# Design review: a minibinder for a YprB ribonuclease H-like protein

The target was a YprB ribonuclease H-like domain-containing protein, possibly a single domain of it.

Target sequence: MDIETTGFIGRSYPTVVGIAVDFPGDWFVEQLVGADITADAIRHVLEGVTTVYTFNGAGFDLPYLAWKPGVDLRRSLDHRDLMQWCRRAGLRGGLKRIEKSLGIQRSLPDVDGYDAVLLWQKYINEQSKDALDLLLEYNRADVENLYVLRNMLEGNHNWR

Starting 63-residue minibinder: VKEKHFRVRPSDDPSKEQFLNEKQFRQFMKDATDNLSDDDDGIYEVIFEDDDGREVGFPFKVQ

This is the structural model for those sequences.
Amino acid sequence: MDIETTGFIGRSYPTVVGIAVDFPGDWFVEQLVGADITADAIRHVLEGVTTVYTFNGAGFDLPYLAWKPGVDLRRSLDHRDLMQWCRRAGLRGGLKRIEKSLGIQRSLPDVDGYDAVLLWQKYINEQSKDALDLLLEYNRADVENLYVLRNMLEGNHNWR
Amino acid sequence: VKEKHFRVRPSDDPSKEQFLNEKQFRQFMKDATDNLSDDDDGIYEVIFEDDDGREVGFPFKVQ
């Protein structure tokens, strides 16, 4: 799971909630956008799920969703932080560095974190649909690679 | 010609704010991603001015 917001808790709202959902024989990415981000919508996507995976989400993503739209996933699900798992496996840096180290490809390689910040500025200040569409693709790329990373870590349980 | 500048700071330590141009901010993002550690929550605020001259803080998570 990975989220996008217009700011910090107290003065903002979530713009994207991206969730890679794993089920027998398949998986897919669900993205909730803008007004569709409700506690009921998130609970519906997570129906039957017992574990949520994030990359460093304990400090931002999970507390944010508990504030708005008011769903505290920390109370209902096991949370597993892929960043901490990567550190125990001897993998250093952020998600994009770990992707390069493991040979994981990214579906939107020409958009970096700097470009995402500019797209956020365009979306907030100008109400740009084109900026939102690219932010959705960027969020999707991150969420897909979290799914790939989790599977690689599980396949190599001897990684610290 | 208008040059973009960014004020970037750790979310938990505003005293470490940096004033960066586009090239410097892009490099900052790369360095933060490459060097993200256990002691770094990777959560930053970028501050820029809106059309009214008000400061708008925008969080980003380095990942």

The site on the target combined an aromatic patch (F8, F60, Y64), a helical face (Y114, V117, L118) beside D112, an acidic group (D2, D61, D142), and the G93–G94 loop near M83 and R87. All structures and binding changes here came from a computer model's assessment of each variant, not from measurement.

Substitutions refer to the binder. Each candidate was made from, and compared with, the best design so far, called the baseline.

## 1. S37I/Q63L

S37I/Q63L was predicted to diminish binding. Binder S37 had only grazed target R87, whereas binder Q63 had hydrogen-bonded to target D2 and D142 and rested against F55. Leucine cannot make those side-chain bonds, a plausible cost, but the candidate had no reliable pose and the two effects could not be separated.

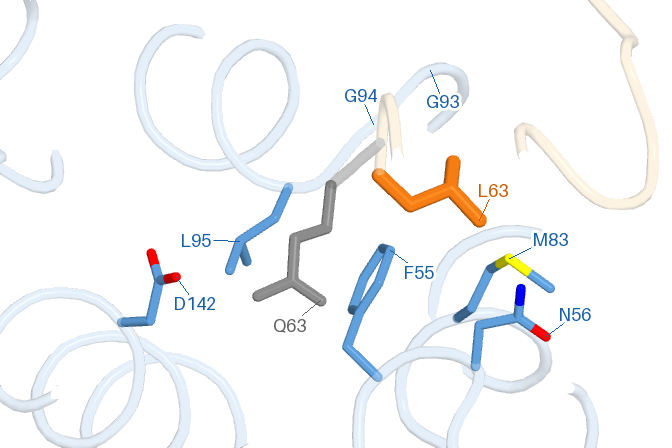
Q63L near target F55, L95 and D142, with the old side chain in gray, the new one in orange and target residues in blue. Throughout, dashed lines are the polar contacts of just the one model drawn; some don't hold up in repeat predictions, and the text doesn't count them.

## 2. D38W/Y44L

The modelled interaction stayed about the same with D38W/Y44L. Tryptophan removed the charge behind binder D38's salt bridge to target R87, while binder Y44 had merely brushed target F8. The salt bridge may have been dispensable, though the uncertain pose left open whether anything replaced it.

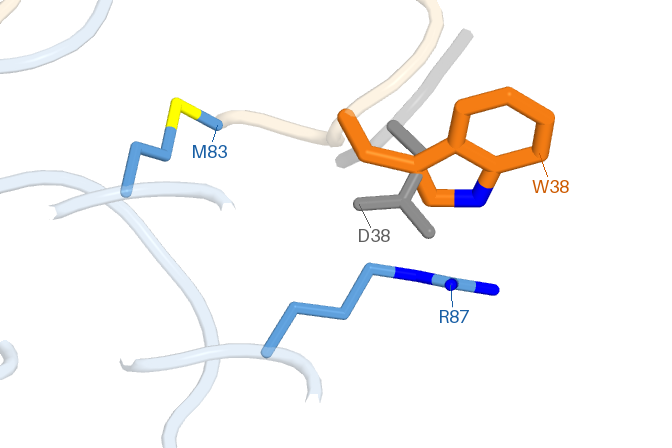
D38W beside target M83 and R87.

## 3. I43F

I43F was predicted to be neutral. Binder I43 lay against target F8 and F60; phenylalanine kept both and added G59, while binder E22 lost its hydrogen bond to target Y114. The aromatic patch apparently accommodated the larger hydrophobic side chain without net benefit.

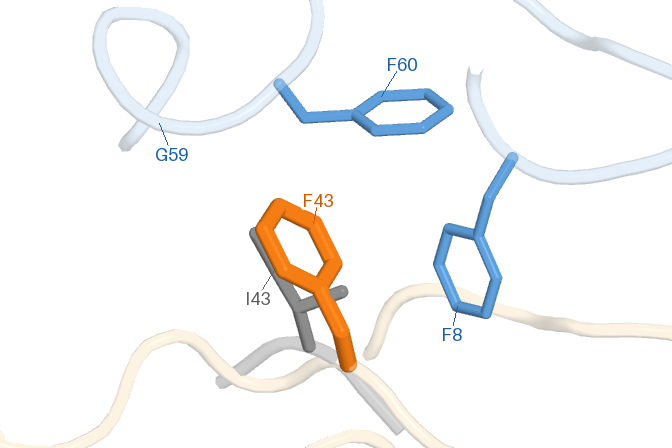
I43F with target F8, G59 and F60.

## 4. K4M/R26L

With K4M/R26L, the modelled interaction got weaker. Binder K4 had hardly reached target L118, but binder R26, on the helix, had formed salt bridges with target D112 and D115 and leaned on Y114. Losing a positive charge beside two carboxylates was the likelier cause, although no dependable pose emerged to check this.

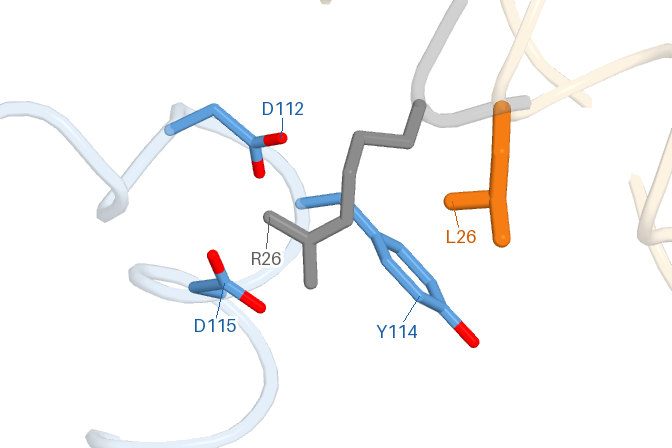
R26L near target D112, Y114 and D115.

## 5. L36A/F60E

L36A/F60E was predicted to be deleterious. Binder loop residue L36 had nestled against target M83, G93 and G94, and binder F60 against target V117. Alanine offers less packing surface, and glutamate brings charge to a nonpolar contact. Either could have hurt, and the pose was too uncertain to tell.

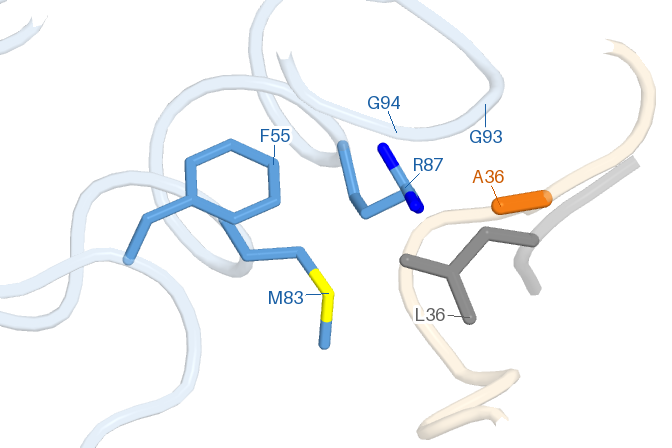
L36A, overlaid on the earlier design's pose, with target M83, R87, G93 and G94.

## 6. E45D

E45D was predicted to boost binding. Binder E45, on the third strand, had touched target F8, whereas the shorter aspartate made no steady contact. Elsewhere, binder K4 gained a hydrogen bond to target Y114, F48 gained packing on that ring, and M29 reached target D112. Binder F6, S11 and E22 lost their respective contacts with target L118, F8 and Y114.

Drawing a carboxylate back from an aromatic ring may have let the interface settle differently, but the contacts gave no direct explanation. E45D entered the baseline.

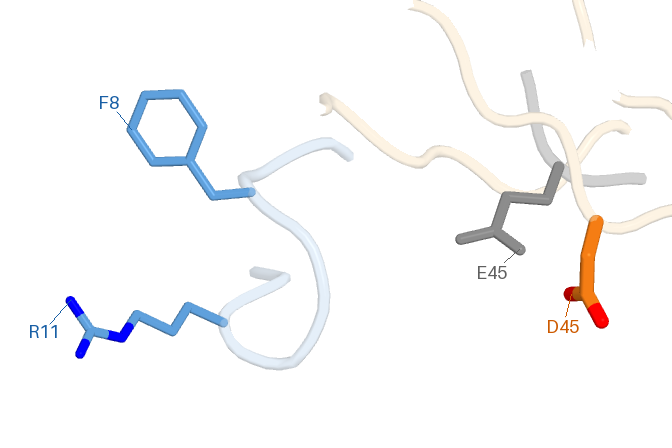
E45D near target F8 and R11.

## 7. E55L/V56L

Predicted binding was essentially unchanged by E55L/V56L. Neither position, on the binder's fourth strand, had steadily touched the target; now L55 met target I9 and L56 met F8. Binder I43 also gained contact with target F60, while Q63 lost its hydrogen bond to target D2. The added packing may have been peripheral, or offset by that loss.

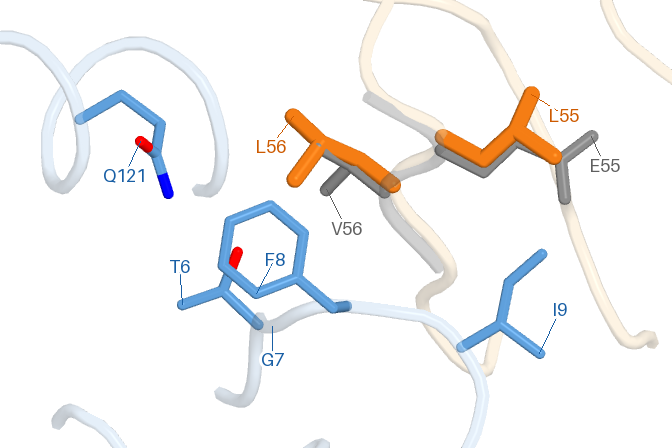
V56L and E55L alongside target G7, F8 and I9.

## 8. M29L

M29L made no appreciable difference to the modelled interaction. Methionine had contacted target D112 and Y114, and leucine kept only D112. Binder D34 and L36 gained backbone hydrogen bonds to target R97 and R87, respectively, while binder F58 lost contact with Y114. Exchanging one nonpolar side chain for another presumably offered the target's aspartate nothing new.

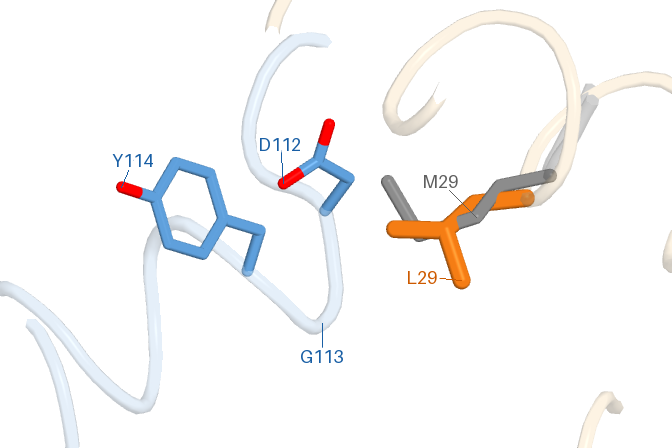
M29L with target D112, G113 and Y114.

## 9. R26Y/F48T

R26Y/F48T was predicted to diminish binding sharply. Tyrosine could not reproduce binder R26's salt bridges to target D112 and D115, and threonine removed the ring that binder F48 had set against target Y114. Disturbing two contacts with one target helix might explain the large drop, though the candidate could not be placed with confidence.

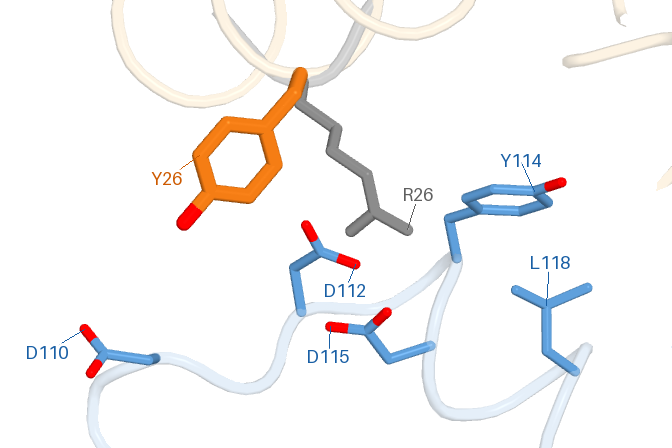
R26Y, superimposed on the earlier design's pose, near target D112, Y114 and D115.

## 10. R26N/L36Y

The modelled interaction got much weaker with R26N/L36Y. Asparagine lacked the reach and charge that binder R26 had offered target D112 and D115. Tyrosine meanwhile added bulk where binder L36 had sat against target G93. Crowding there was conceivable, but no trustworthy pose showed it.

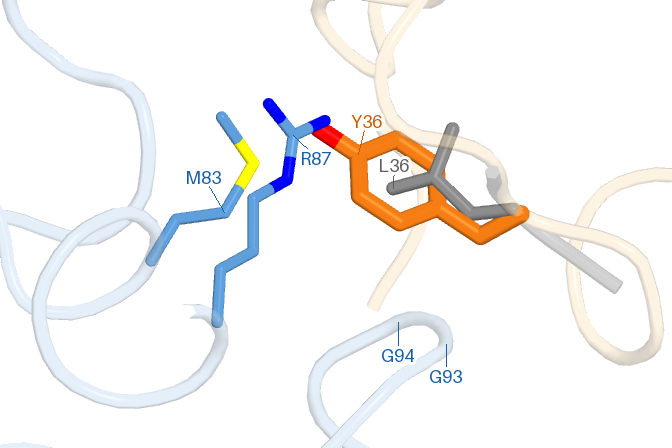
L36Y beside target M83, R87, G93 and G94.

## 11. R26T/Q63L

R26T/Q63L was predicted to be strongly deleterious, and its pose was unresolved. It removed the groups responsible for binder R26's salt bridges and for binder Q63's hydrogen bond to target D2. Every replacement of R26 had now accompanied a predicted loss, suggesting that its charge mattered in these baselines, although each came with a second substitution.

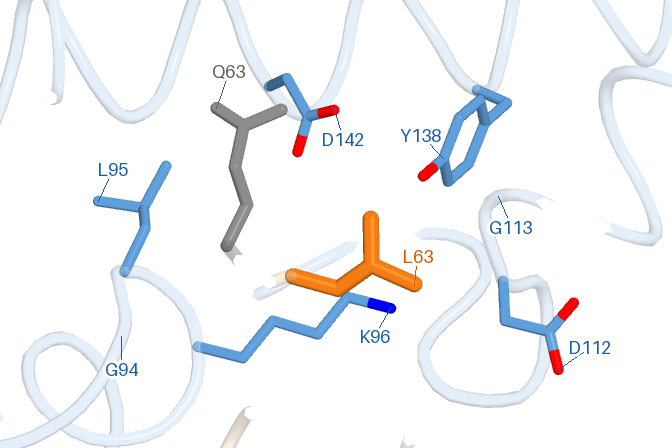
Q63L, laid onto the earlier design's pose, near target G94, L95 and D142.

## 12. P59T/V62W

For P59T/V62W, the prediction was diminished binding. Binder P59 had rested on target F60, and binder V62 had lightly touched target F55 and G94. Threonine brought a hydroxyl to an aromatic patch, and tryptophan may have been too large for its position. Without a credible pose, both explanations remained tentative.

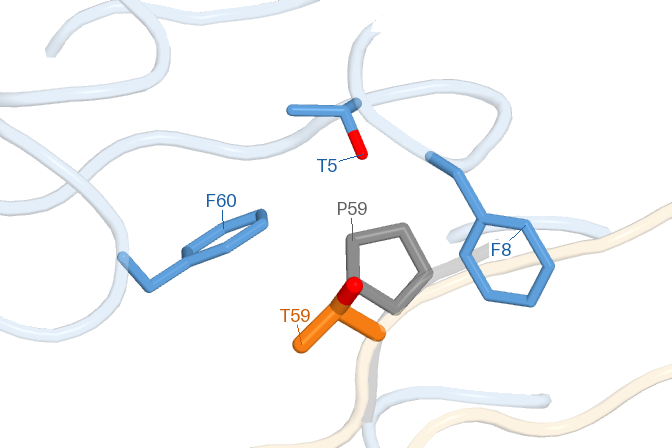
P59T with target T5, F8 and F60.

## 13. D41N/P59F

D41N/P59F made the modelled interaction stronger. Binder N41 kept the backbone hydrogen bond that aspartate had made to target N56. Where binder P59 had touched only target F60, phenylalanine reached F8, S12, F60 and Y64. Binder I43 and I47 also gained packing on target F60 and F8, respectively.

A ring among the target's aromatic side chains was an attractive explanation, but removing a negative charge at position 41 could also have helped. Both substitutions were carried forward.

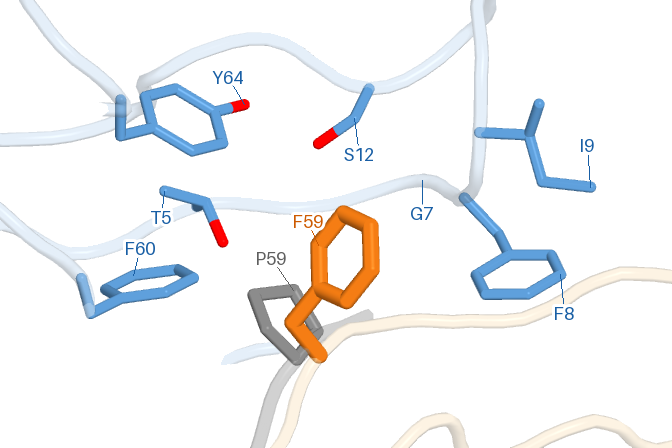
P59F among target F8, S12, F60 and Y64.

## 14. R9F

R9F was predicted to be deleterious. Binder R9, on the first strand, had skimmed target F8, but phenylalanine found no steady partner. Binder D45 lost a contact with target F8 that it had made in the new baseline, and binder F59 lost target F8 and S12. The substitution seemed to act indirectly, loosening its neighbours' packing.

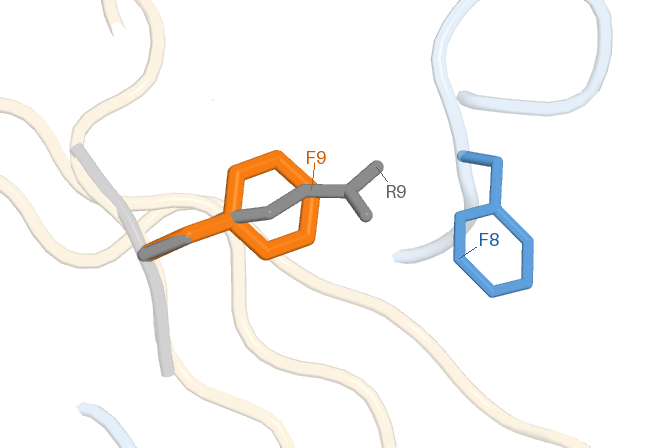
R9F near target F8.

## 15. Q63L

On its own, Q63L weakened the modelled interaction. The binder's terminal glutamine had hydrogen-bonded to target D2 and touched L95; leucine touched F55, L95 and D142 but lost the bond. Binder L36 gained target M83, while binder T33 and F59 lost target K96 and S12, respectively. Nonpolar packing appeared a poor exchange for a hydrogen bond among carboxylates, consistent with both earlier candidates containing Q63L.

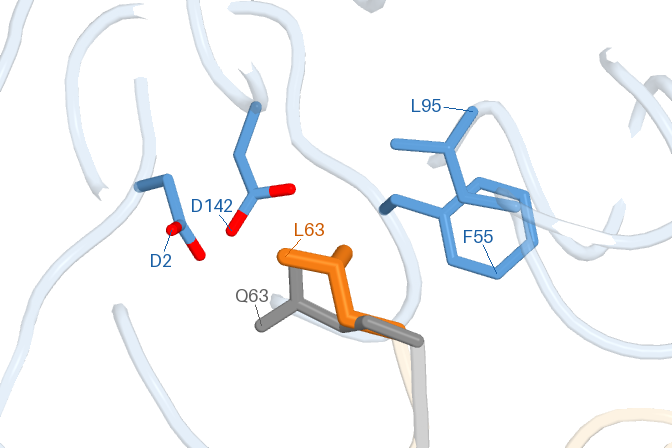
Q63L with target D2, F55, L95 and D142.

## 16. Q27K/F59Q

Binding was predicted to diminish with Q27K/F59Q. Binder position 27 made no steady contact before or after. Glutamine at 59 retained target F8 and F60 but lost S12 and Y64, while binder D38 and D40 gained backbone hydrogen bonds to target R87. A polar amide probably suited the aromatic patch less well, although Q27K was not tested separately.

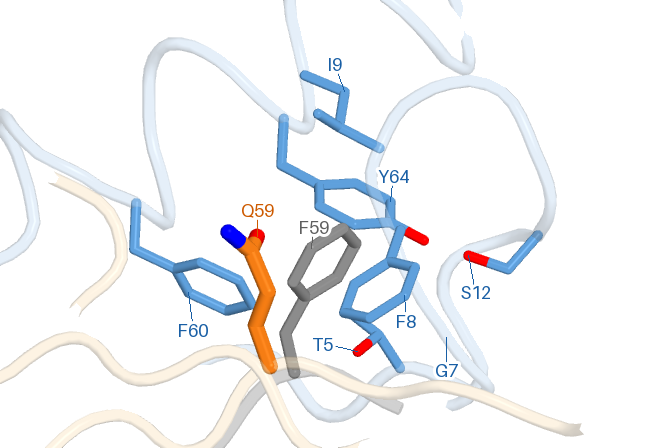
F59Q near target F8, S12, F60 and Y64.

## 17. F59L/Q63H

F59L/Q63H greatly weakened the modelled interaction. Binder L59 held target F8 and F60 but not S12 or Y64. Binder H63 kept a hydrogen bond to target D2 and added a backbone bond with L95, while binder T33 and I43 lost packing on target G94 and G59, respectively. These modest changes did not account for so large a drop or identify which substitution caused it.

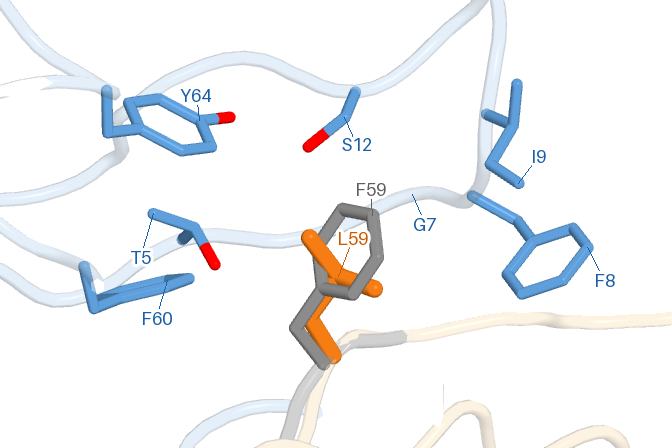
F59L with target F8, S12, F60 and Y64.

## 18. V1Q/M29K

V1Q/M29K was predicted to be beneficial. Binder position 1 remained without a steady target contact. Binder M29 had touched target D112 and Y114; lysine gave up Y114 and formed a salt bridge with D112. Binder R26 lost its salt bridges and its Y114 contact, while binder L36, F48 and F60 gained packing on target M83, L118 and G113, respectively.

Lysine seemed to take over as the partner of target D112. The neutral prediction for M29L fitted a benefit from charge, though a contribution from V1Q could not be excluded. Both joined the baseline.

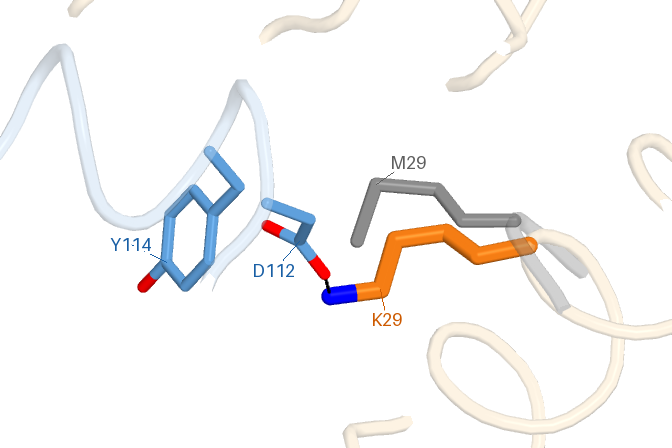
M29K beside target D112 and Y114.

## 19. I47F/F59P

I47F/F59P was predicted to leave binding about level. Binder F47 contacted target F8, as isoleucine had. Restoring proline at 59 kept target F8 and F60 and added G7, but lost I9, S12 and Y64. Binder I43 gained target G59, and binder L36 lost target M83.

The new ring at 47 may have compensated, or F59 may have mattered less than its broad packing implied. The baseline was retained.

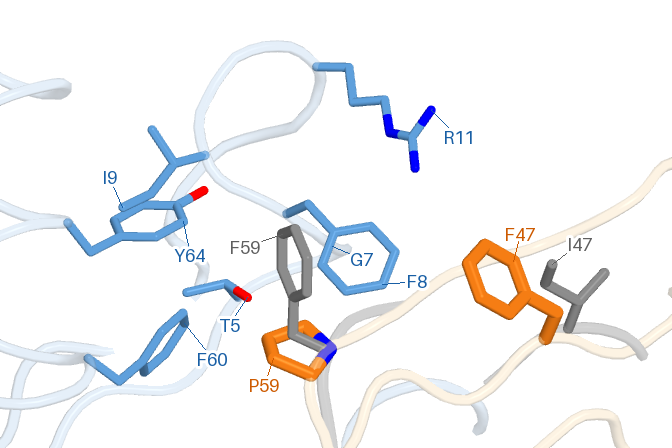
F59P and I47F near target G7, F8, F60 and Y64.

## The best design

Candidate 18 was the best overall, carrying V1Q/M29K/D41N/E45D/P59F. It had a confidently modelled interface and was predicted to bind far better than the starting design.

Final sequence: QKEKHFRVRPSDDPSKEQFLNEKQFRQFKKDATDNLSDDDNGIYDVIFEDDDGREVGFFFKVQ

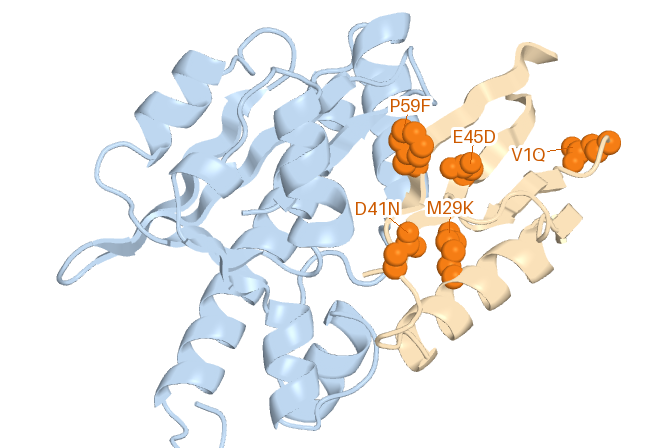
The whole final complex, with the target in pale blue, the binder in pale orange and side chains that differ from the start as orange spheres.

## What the predictions favored

The predictions favored polar partners for the target's carboxylates. Target D112 suited a positive side chain on the binder helix, first R26 and finally K29. Target D2 suited glutamine at binder position 63, with binder K61 forming salt bridges to target D2 and D61, although K61 was never varied.

The nonpolar surfaces suited hydrophobic side chains. Binder F6, F25, F48 and F58 gathered around target Y114, while binder I43, I47 and F59 covered the patch around target F8 and F60. Position 59 accommodated phenylalanine or, alongside I47F, proline. Aspartate was preferred to glutamate at 45, the only predicted gain traced to a single substitution.

Binder T33 and L36 held the target's G93–G94 loop through backbone hydrogen bonds, and both candidates that replaced L36 fared worse in the predictions.

The clearest substitutions to avoid were Q63L and R9F, each predicted to be deleterious alone. Paired substitutions also cautioned against removing the positive charge facing target D112, putting small polar or acidic residues at binder positions 48 and 60, or placing threonine, glutamine or leucine at 59. Added hydrophobic contact at 43, 55 and 56 brought no predicted gain.